# Mutating a helical minibinder against an archaeal DUF2203 protein

The starting design was a 68-residue, three-helix minibinder set against a DUF2203 family protein from Archaea. All structures and binding effects described here were calculated, and none was measured.

Target sequence: MSSEEGRILSTSFGSSNQGENHLFTPQEATRMLPDVREKMKALIEKKKLLDAQKDEVERYNLIGLRTDGSIEKAKRLDFLAEDMMKTIRELEDLGLTVRDIDFGLVDFPAERYGEKVFLCWRYGEEEVGYWHRPEEGFGGRRALKNQLVSPYLVS

Starting binder: SFEERLVARRLERLERLEGSPSYSIFQRFYADLIGDDPRFRGVREGLLAAADRAAEAQIAKEVEEGRR

Structure prediction before any mutation:
């Protein structure tokens, strides 16, 4: 047992390269969307359930039943948190980064004209159709199809 | 107390996730679980500030990696 094993998702040093340095093409990223979409849907739904359980606890506190409610609350919330973290780590194992659960935002590492960038996808979009530089984020993302000379980001 | 031990265990779990590109999301999760409990307001505020720093550090790392 060690925190090192939990952080790497495997039981050995040699597994730290999984998902590292893989660069996606827009077509490859879009092909992954059935799985990515399903996982993001689950995250969003579990976040709503977590929020609802927090509201239940607030009502419980108002009626003064703190001790029993606190234990049961802790178990339910910890179970949800652990399950959500497992899903995020599964997405990281695919080589992706979850940027925001409520907004449904996921980045795929990619390369554009030799520069490392991210393909950007938001839950609900039919395809991976945007990109941005690391420092630009969602707010600075650009459409792949709007470029006059628009080769694939990975050449 | 029970609540103090609970928060301590949650922070220990969080530490094991350090290094994840999504670490700031995990930090915000645990801040959310604490909520507005006045006994732990300082812990919550510290986690949110640390999450902002972790998010900035992750972007800086990604920028540096992109310059190669």
């Amino acid at each position: 047992m060690s925190s090192e094993e939990g952080r790497i998702l495997s039981t050995s040093f040699g597994s730290s390269n999984q998902g590292e340095n893989h660069l996606f093409t827009p077509q490859e990223a879009t092909r992954m969307l059935p799985d990515v979409r399903e996982k993001m849907k689950a995250l969003i739904e579990k976040k709503k359930l977590l929020d609802a359980q927090k509201d239940e606890v607030e009502r419980y506190n108002l009626i003064g039943l703190r001790t029993d409610g606190s234990i049961e609350k802790a178990k339910r919330l910890d179970f949800l948190a652990e399950d959500m973290m497992k899903t995020i780590r599964e997405l990281e194992d695919l080589g992706l980064t979850v940027r925001d659960i409520d907004f449904g935002l996921v980045d795929f590492p990619a390369e554009r004209y030799g520069e490392k960038v991210f393909l950007c996808w938001r839950y609900g979009e039919e395809e991976v159709g945007y990109w941005h530089r690391p420092e630009e984020g969602f707010g600075g993302r650009r459409a792949l199809k709007n470029q006059l000379v628009s080769p694939y980001l990975v050449s | 107390s029970f609540e103090e031990r609970l928060v301590a265990r949650r922070l220990e779990r969080l530490e094991r996730l350090e290094g994840s590109p999504s670490y700031s999301i995990f930090q915000r999760f645990y801040a959310d679980l604490i909520g507005d409990d006045p006994r732990f307001r300082g812990v919550r505020e510290g986690l949110l500030a640390a999450a902002d720093r972790a998010a900035e550090a992750q972007i800086a790392k990604e920028v540096e990696e992109g310059r190669r």

The binder's first helix lay along a target helix, with R10 and R13 forming salt bridges to target D78 and E82, and L17 resting on target M85 and R89. In the following loop, S20 and S22 hydrogen-bonded to target E92. The second helix laid I25, F26, F29, Y30 and L33 across a largely hydrophobic surface including target L77, M84, M85, I88 and I101. From the third helix, E62 paired with target R99.

Each mutant was built on and compared with the reference, the best design up to that point.

## L6Q and L17M

With L6Q and L17M adopted, the target was predicted to be held more tightly. In the first helix, Q6 only grazed target A74 and D78, as leucine had, and M17 kept the packing on target M85 and R89. Glutamine may suit a partly exposed site, and flexible methionine may settle more easily, but the unchanged contacts did not explain the gain. This mutant became the reference.

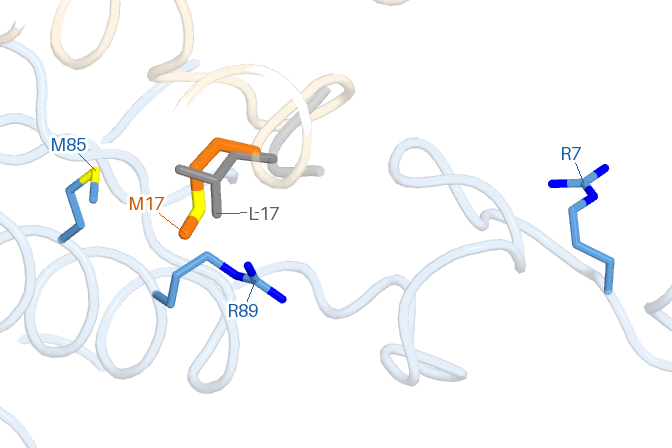
L17M beside target R7, M85 and R89, with the old side chain in gray, the new one in orange and target residues in blue. In every panel, a dashed line is a polar contact in that particular model; the text follows the consensus of the predictions, so the two can differ.

## R13K and F29Q

The R13K and F29Q substitutions were neutral with respect to predicted affinity. K13 preserved the salt bridge to target E82. In the second helix, F29 had packed against target K47, M84, M85 and I101, whereas Q29 merely brushed target L50 and M84. Binder I25 now reached target I101, perhaps offsetting the loss. The reference was kept.

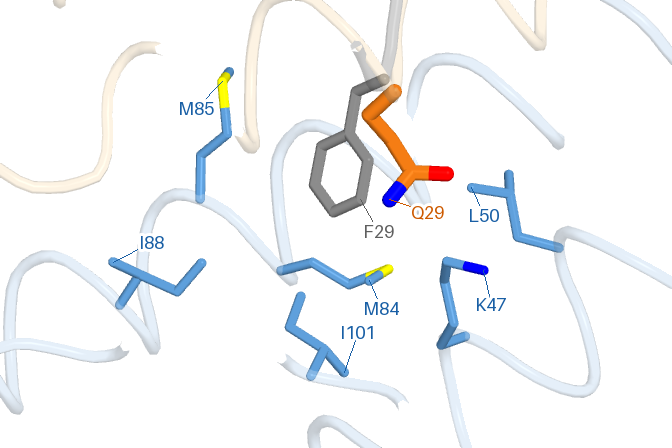
F29Q among target K47, L50, M84, M85, I88 and I101.

## E3A, R10F, R13F and L33I

Together, E3A, R10F, R13F and L33I appeared detrimental to modelled binding. The first three removed salt bridges to target R66, D78 and E82. The phenylalanines found packing instead, F10 on target L77 and F13 on target A81, E82 and M85, while I33 traded target L50 for K54. The binder shifted, and S22 lost its side-chain hydrogen bond to target E92. Nonpolar contact may have been a poor substitute for charge pairing, and the mutant was discarded.

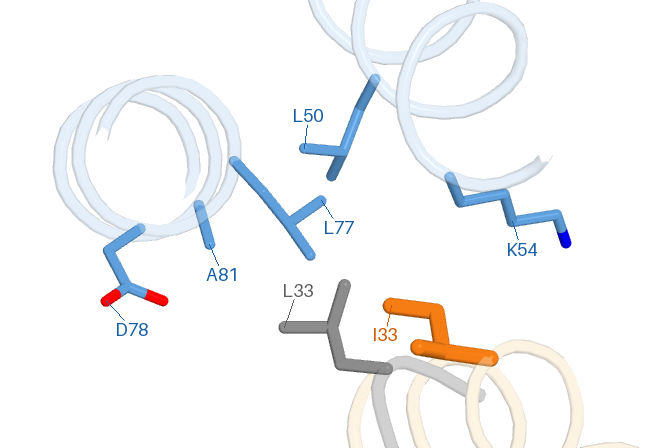
L33I near target L50, K54, L77, D78 and A81.

## F29I

With F29I alone, the computed hold on the target tightened. The ring's close packing gave way to light contact with target L50, A81, M84 and I101, and binder I25 again gained packing on target I101. A compact hydrophobic side chain may have let the second helix seat better while still covering a nonpolar patch. F29I joined the reference.

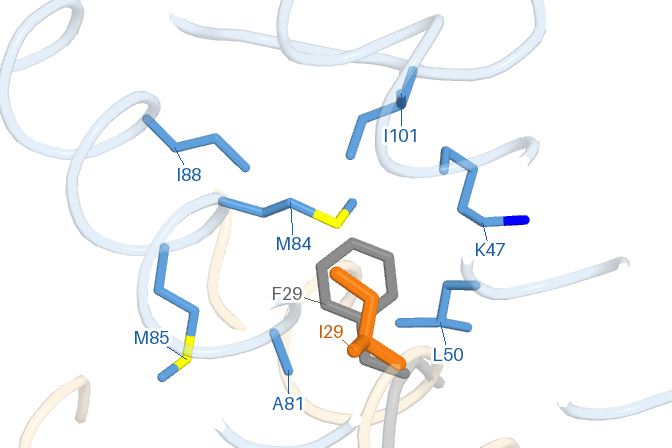
F29I surrounded by target K47, L50, A81, M84, M85, I88 and I101.

## I25M, I29L, E62V and E65D

The I25M, I29L, E62V and E65D substitutions sharply reduced predicted affinity. M25 no longer packed on target R99, and L29 made only glancing contacts. In the third helix, V62 lost the salt bridge to target R99 and the packing on target F118, while the shorter D65 gave up a salt bridge to target K116. Binder S22 also lost its hydrogen bond to the target V98 backbone. The binder seemed to have loosened along the target's strands, though no single mutation could be blamed. None was kept.

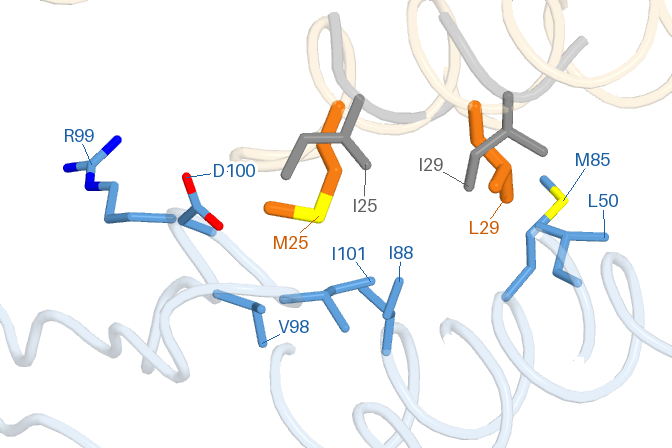
I25M and I29L with target L50, M85, I88, V98, R99 and I101.

## R13K and Y23F

R13K with Y23F appeared inconsequential for predicted binding. Lysine supplied the same positive charge to target E82, and position 23, in the second helix, had no lasting target contact with or without its hydroxyl. A new hydrogen bond from binder Q6 to target D78 brought no evident benefit, and the reference stood.

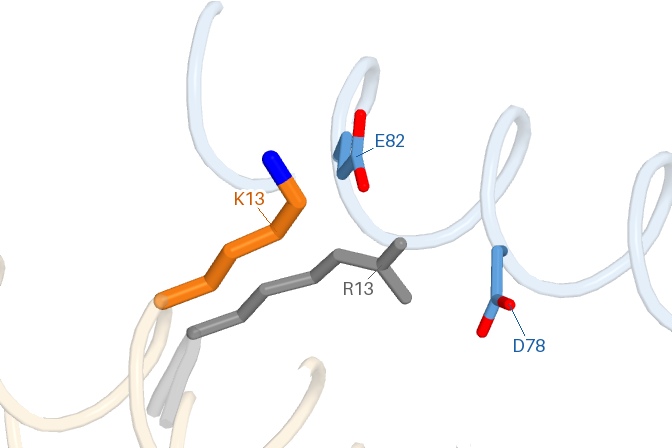
R13K next to target D78 and E82.

## R13K and R41A

With R13K and R41A in place, the target was expected to be held about equally tightly. K13 again paired with target E82. Position 41, in the third helix, made no steady contact as either residue, which probably explained why it could lose a long charged side chain. Neither mutation was carried forward.

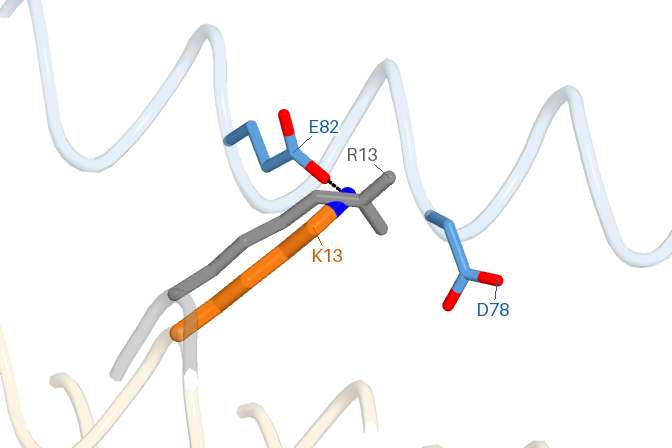
R13K with target D78 and E82.

## R10A, I25Y, I29Y and G66W

The R10A, I25Y, I29Y and G66W substitutions greatly lowered computed affinity. A10 gave up the salt bridge to target D78. Y25 left target V98 and R99 for K47 and D100, Y29 packed on target K47 and L50, and W66 lay against target K116, R133 and P134. The binder moved, breaking the salt bridge from its R13 to target E82. The added rings may have forced it out of position despite making contacts of their own. The mutant was set aside.

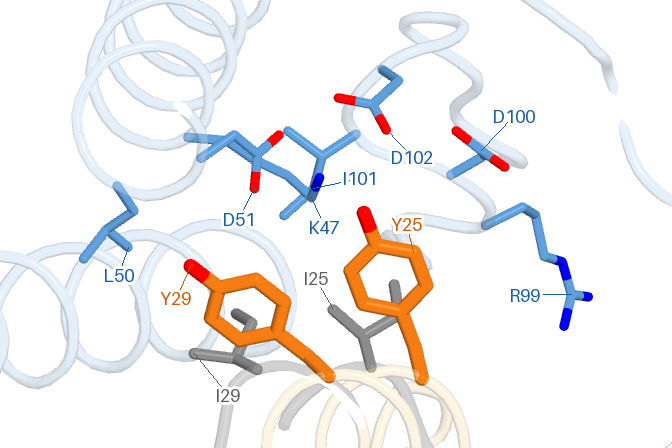
I25Y and I29Y near target K47, L50, R99, D100 and I101.

## E18R and S22A

E18R and S22A, both in the loop after the first helix, appeared to matter little to modelled binding. Position 18 stayed clear of the target despite its reversed charge. A22 lost serine's hydrogen bonds to target E92 and V98, but binder M17, F26 and I29 gained packing on target I88, M84 and K47, respectively, which may have compensated. The reference was unchanged.

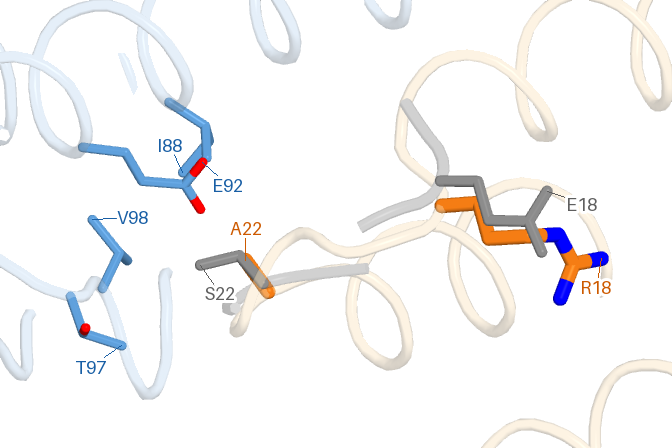
S22A and E18R, shown with target I88, E92, T97 and V98.

## R10W and I59V

Adopting R10W and I59V left the predicted hold on the target much the same. W10 replaced the salt bridge to target D78 with a hydrogen bond, which its ring NH can donate, and binder F2 gained packing on target A74 and K75. V59, like isoleucine, only skimmed target P134 and E135. The salt bridge thus seemed replaceable, but the reference stayed.

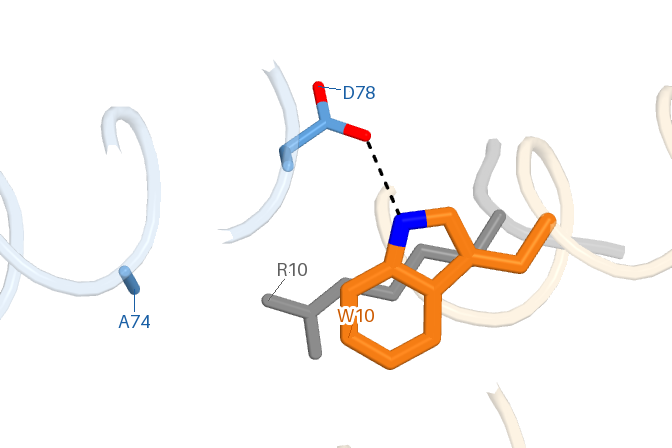
R10W beside target A74 and D78.

## R10D, F26L, D32E and E62K

The R10D, F26L, D32E and E62K substitutions severely reduced predicted affinity, and no reliable bound arrangement emerged. In the reference, R10 had paired with target D78 and E62 with target R99, so both reversals would have brought like charges together. That was a plausible cause, although L26 also removed a ring from target M85 and I88, and E32 lengthened an acid near target D51. The mutant was dropped.

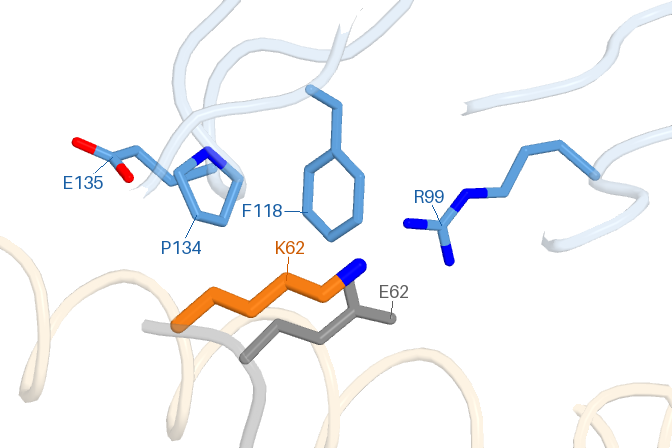
E62K, laid onto the earlier design's pose, with target R99, F118, P134 and E135.

## G19D

G19D by itself appeared inconsequential for computed binding. Neither glycine nor aspartate at this loop position made steady contact with the target, so the added charge had no partner. The reference was retained.

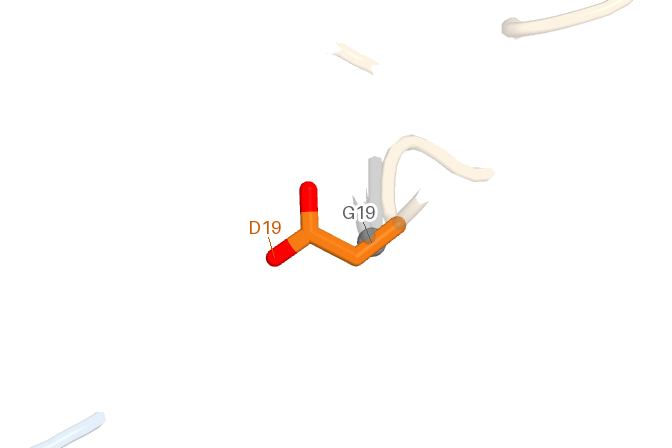
G19D, with no target residue close enough to be drawn.

## F26Q and I59R

With F26Q and I59R, the target was predicted to be held about as tightly as before. Q26 kept contact with target M85 but lost I88. In the third helix, the longer R59 packed on target E135 and hydrogen-bonded to its backbone. A loss at one site may have balanced a gain at the other, and neither mutation was kept.

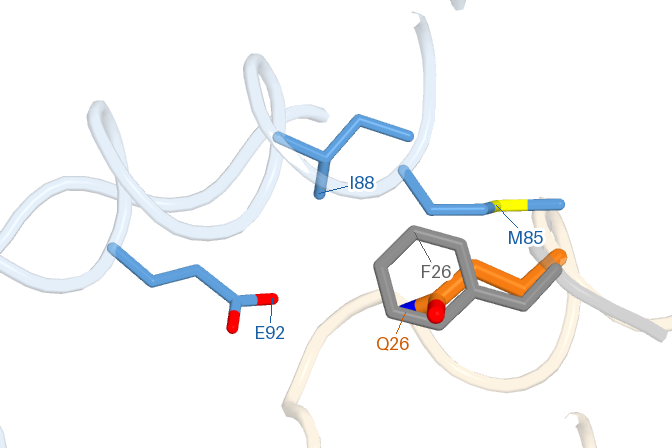
F26Q near target M85, I88 and E92.

## F2T and S22R

The F2T and S22R substitutions weakened modelled affinity. T2 lost the packing on target I71. R22 formed a salt bridge with target E92 and reached the target F13 backbone, but also came close to the positive charge of target R89. The binder shifted, parting its R13 from target E82 and its M17 from target M85. Arginine may have been too large for the serine's site, though the lost ring could also have contributed. The mutant was discarded.

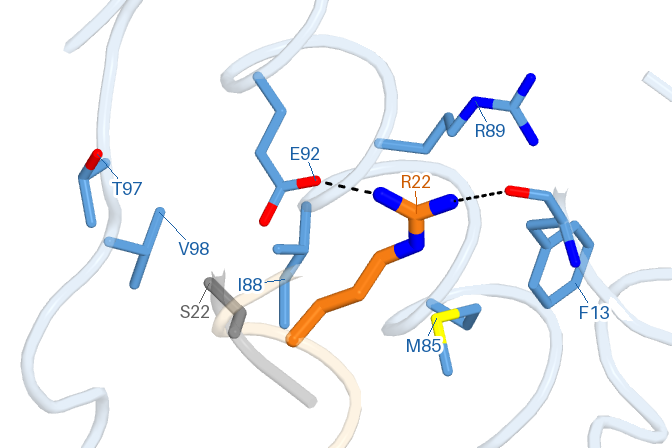
S22R among target F13, M85, I88, R89, E92 and V98.

## R13K, G19D, F26M and E56A

R13K, G19D, F26M and E56A together appeared beneficial to predicted binding. K13 held target E82, M26 retained the packing on target M85 and I88, and position 56 remained out of contact. D19 now formed a salt bridge with target R89, which it had not done alone. Binder R16 gained a backbone hydrogen bond to target R89 and M17 reached target I88, although S22 lost its side-chain bond to target E92. Flexible methionine may have let the neighboring residues settle closer, but the gain could be credited only to the set. This mutant became the reference.

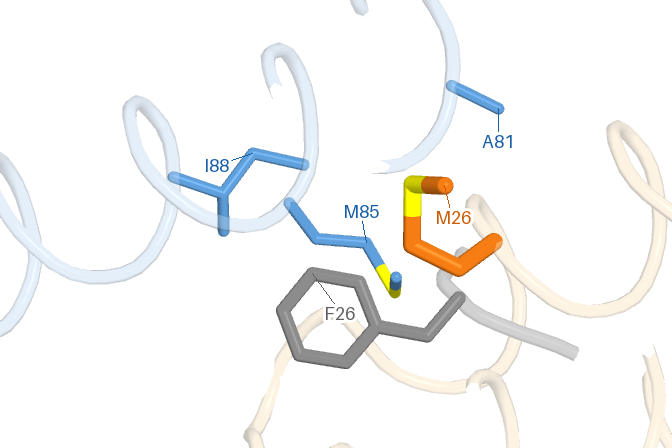
F26M with target A81, M85 and I88.

## F2Y, R10F, Y30L and L33I

With F2Y, R10F, Y30L and L33I, the expected hold on the target weakened. Y2 gained a hydrogen bond to target D78, while F10 packed on that residue without a salt bridge. In the second helix, L30 lost tyrosine's contacts with target A81 and M85, and I33 left target L50 and L77 for A81. Thinner coverage of the hydrophobic surface may have outweighed the new contacts. The reference was kept.

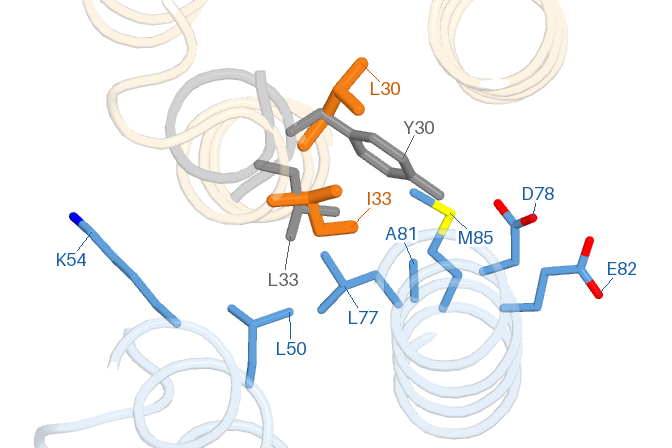
L33I and Y30L near target L50, K54, L77, A81 and M85.

## S20M, Y30L, D32E and Q58G

The S20M, Y30L, D32E and Q58G substitutions cut predicted affinity steeply, leaving no trustworthy placement on the target. In the reference, S20 had hydrogen-bonded to target E92, Y30 had packed on target A81 and M85, D32 had rested on target K54, and Q58 had brushed target R99. Methionine lacks serine's hydroxyl, and glycine can destabilize a helix, but without a pose these explanations remained tentative. The mutations were not kept.

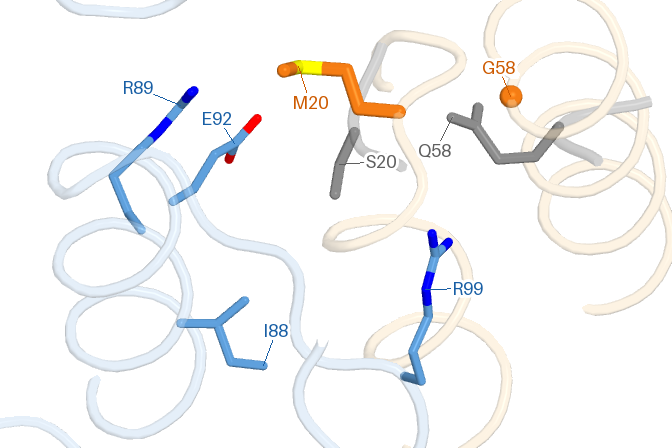
S20M and Q58G with target I88, R89, E92 and R99.

## What the target asks of a binder

The best design carried L6Q, R13K, L17M, G19D, F26M, F29I and E56A. It was predicted to bind far better than the starting design, with a confidently modelled interface.

Final binder: SFEERQVARRLEKLERMEDSPSYSIMQRIYADLIGDDPRFRGVREGLLAAADRAAAAQIAKEVEEGRR

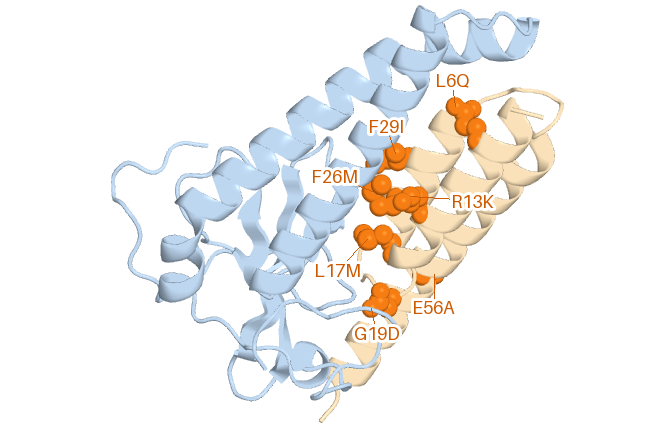
The final complex, with the target in pale blue, the binder in pale orange and the side chains that differ from the start as orange spheres.

The predictions favored moderately sized hydrophobic side chains over target L50, L77, M85, I88 and I101, supplied by binder M17, I25, M26, I29 and L33, alongside the ring of Y30. The clearest single lesson was that isoleucine did better than phenylalanine at position 29, despite making lighter contact.

Around this core, they favored complementary charges: arginine or lysine at binder position 13 for target E82, arginine or another hydrogen-bond donor at 10 for target D78, and an acid at 62 for target R99. Aspartate at 19 paired with target R89 only in combination with other mutations. Small residues suited positions 20 and 22, near target E92.

The changes to avoid were all tested in groups, so their individual costs remained uncertain. The predictions disfavored mutants that placed like charges opposite target D78 and R99, added bulk at binder positions 20, 22, 25 and 29, or replaced Y30, D32 or L33.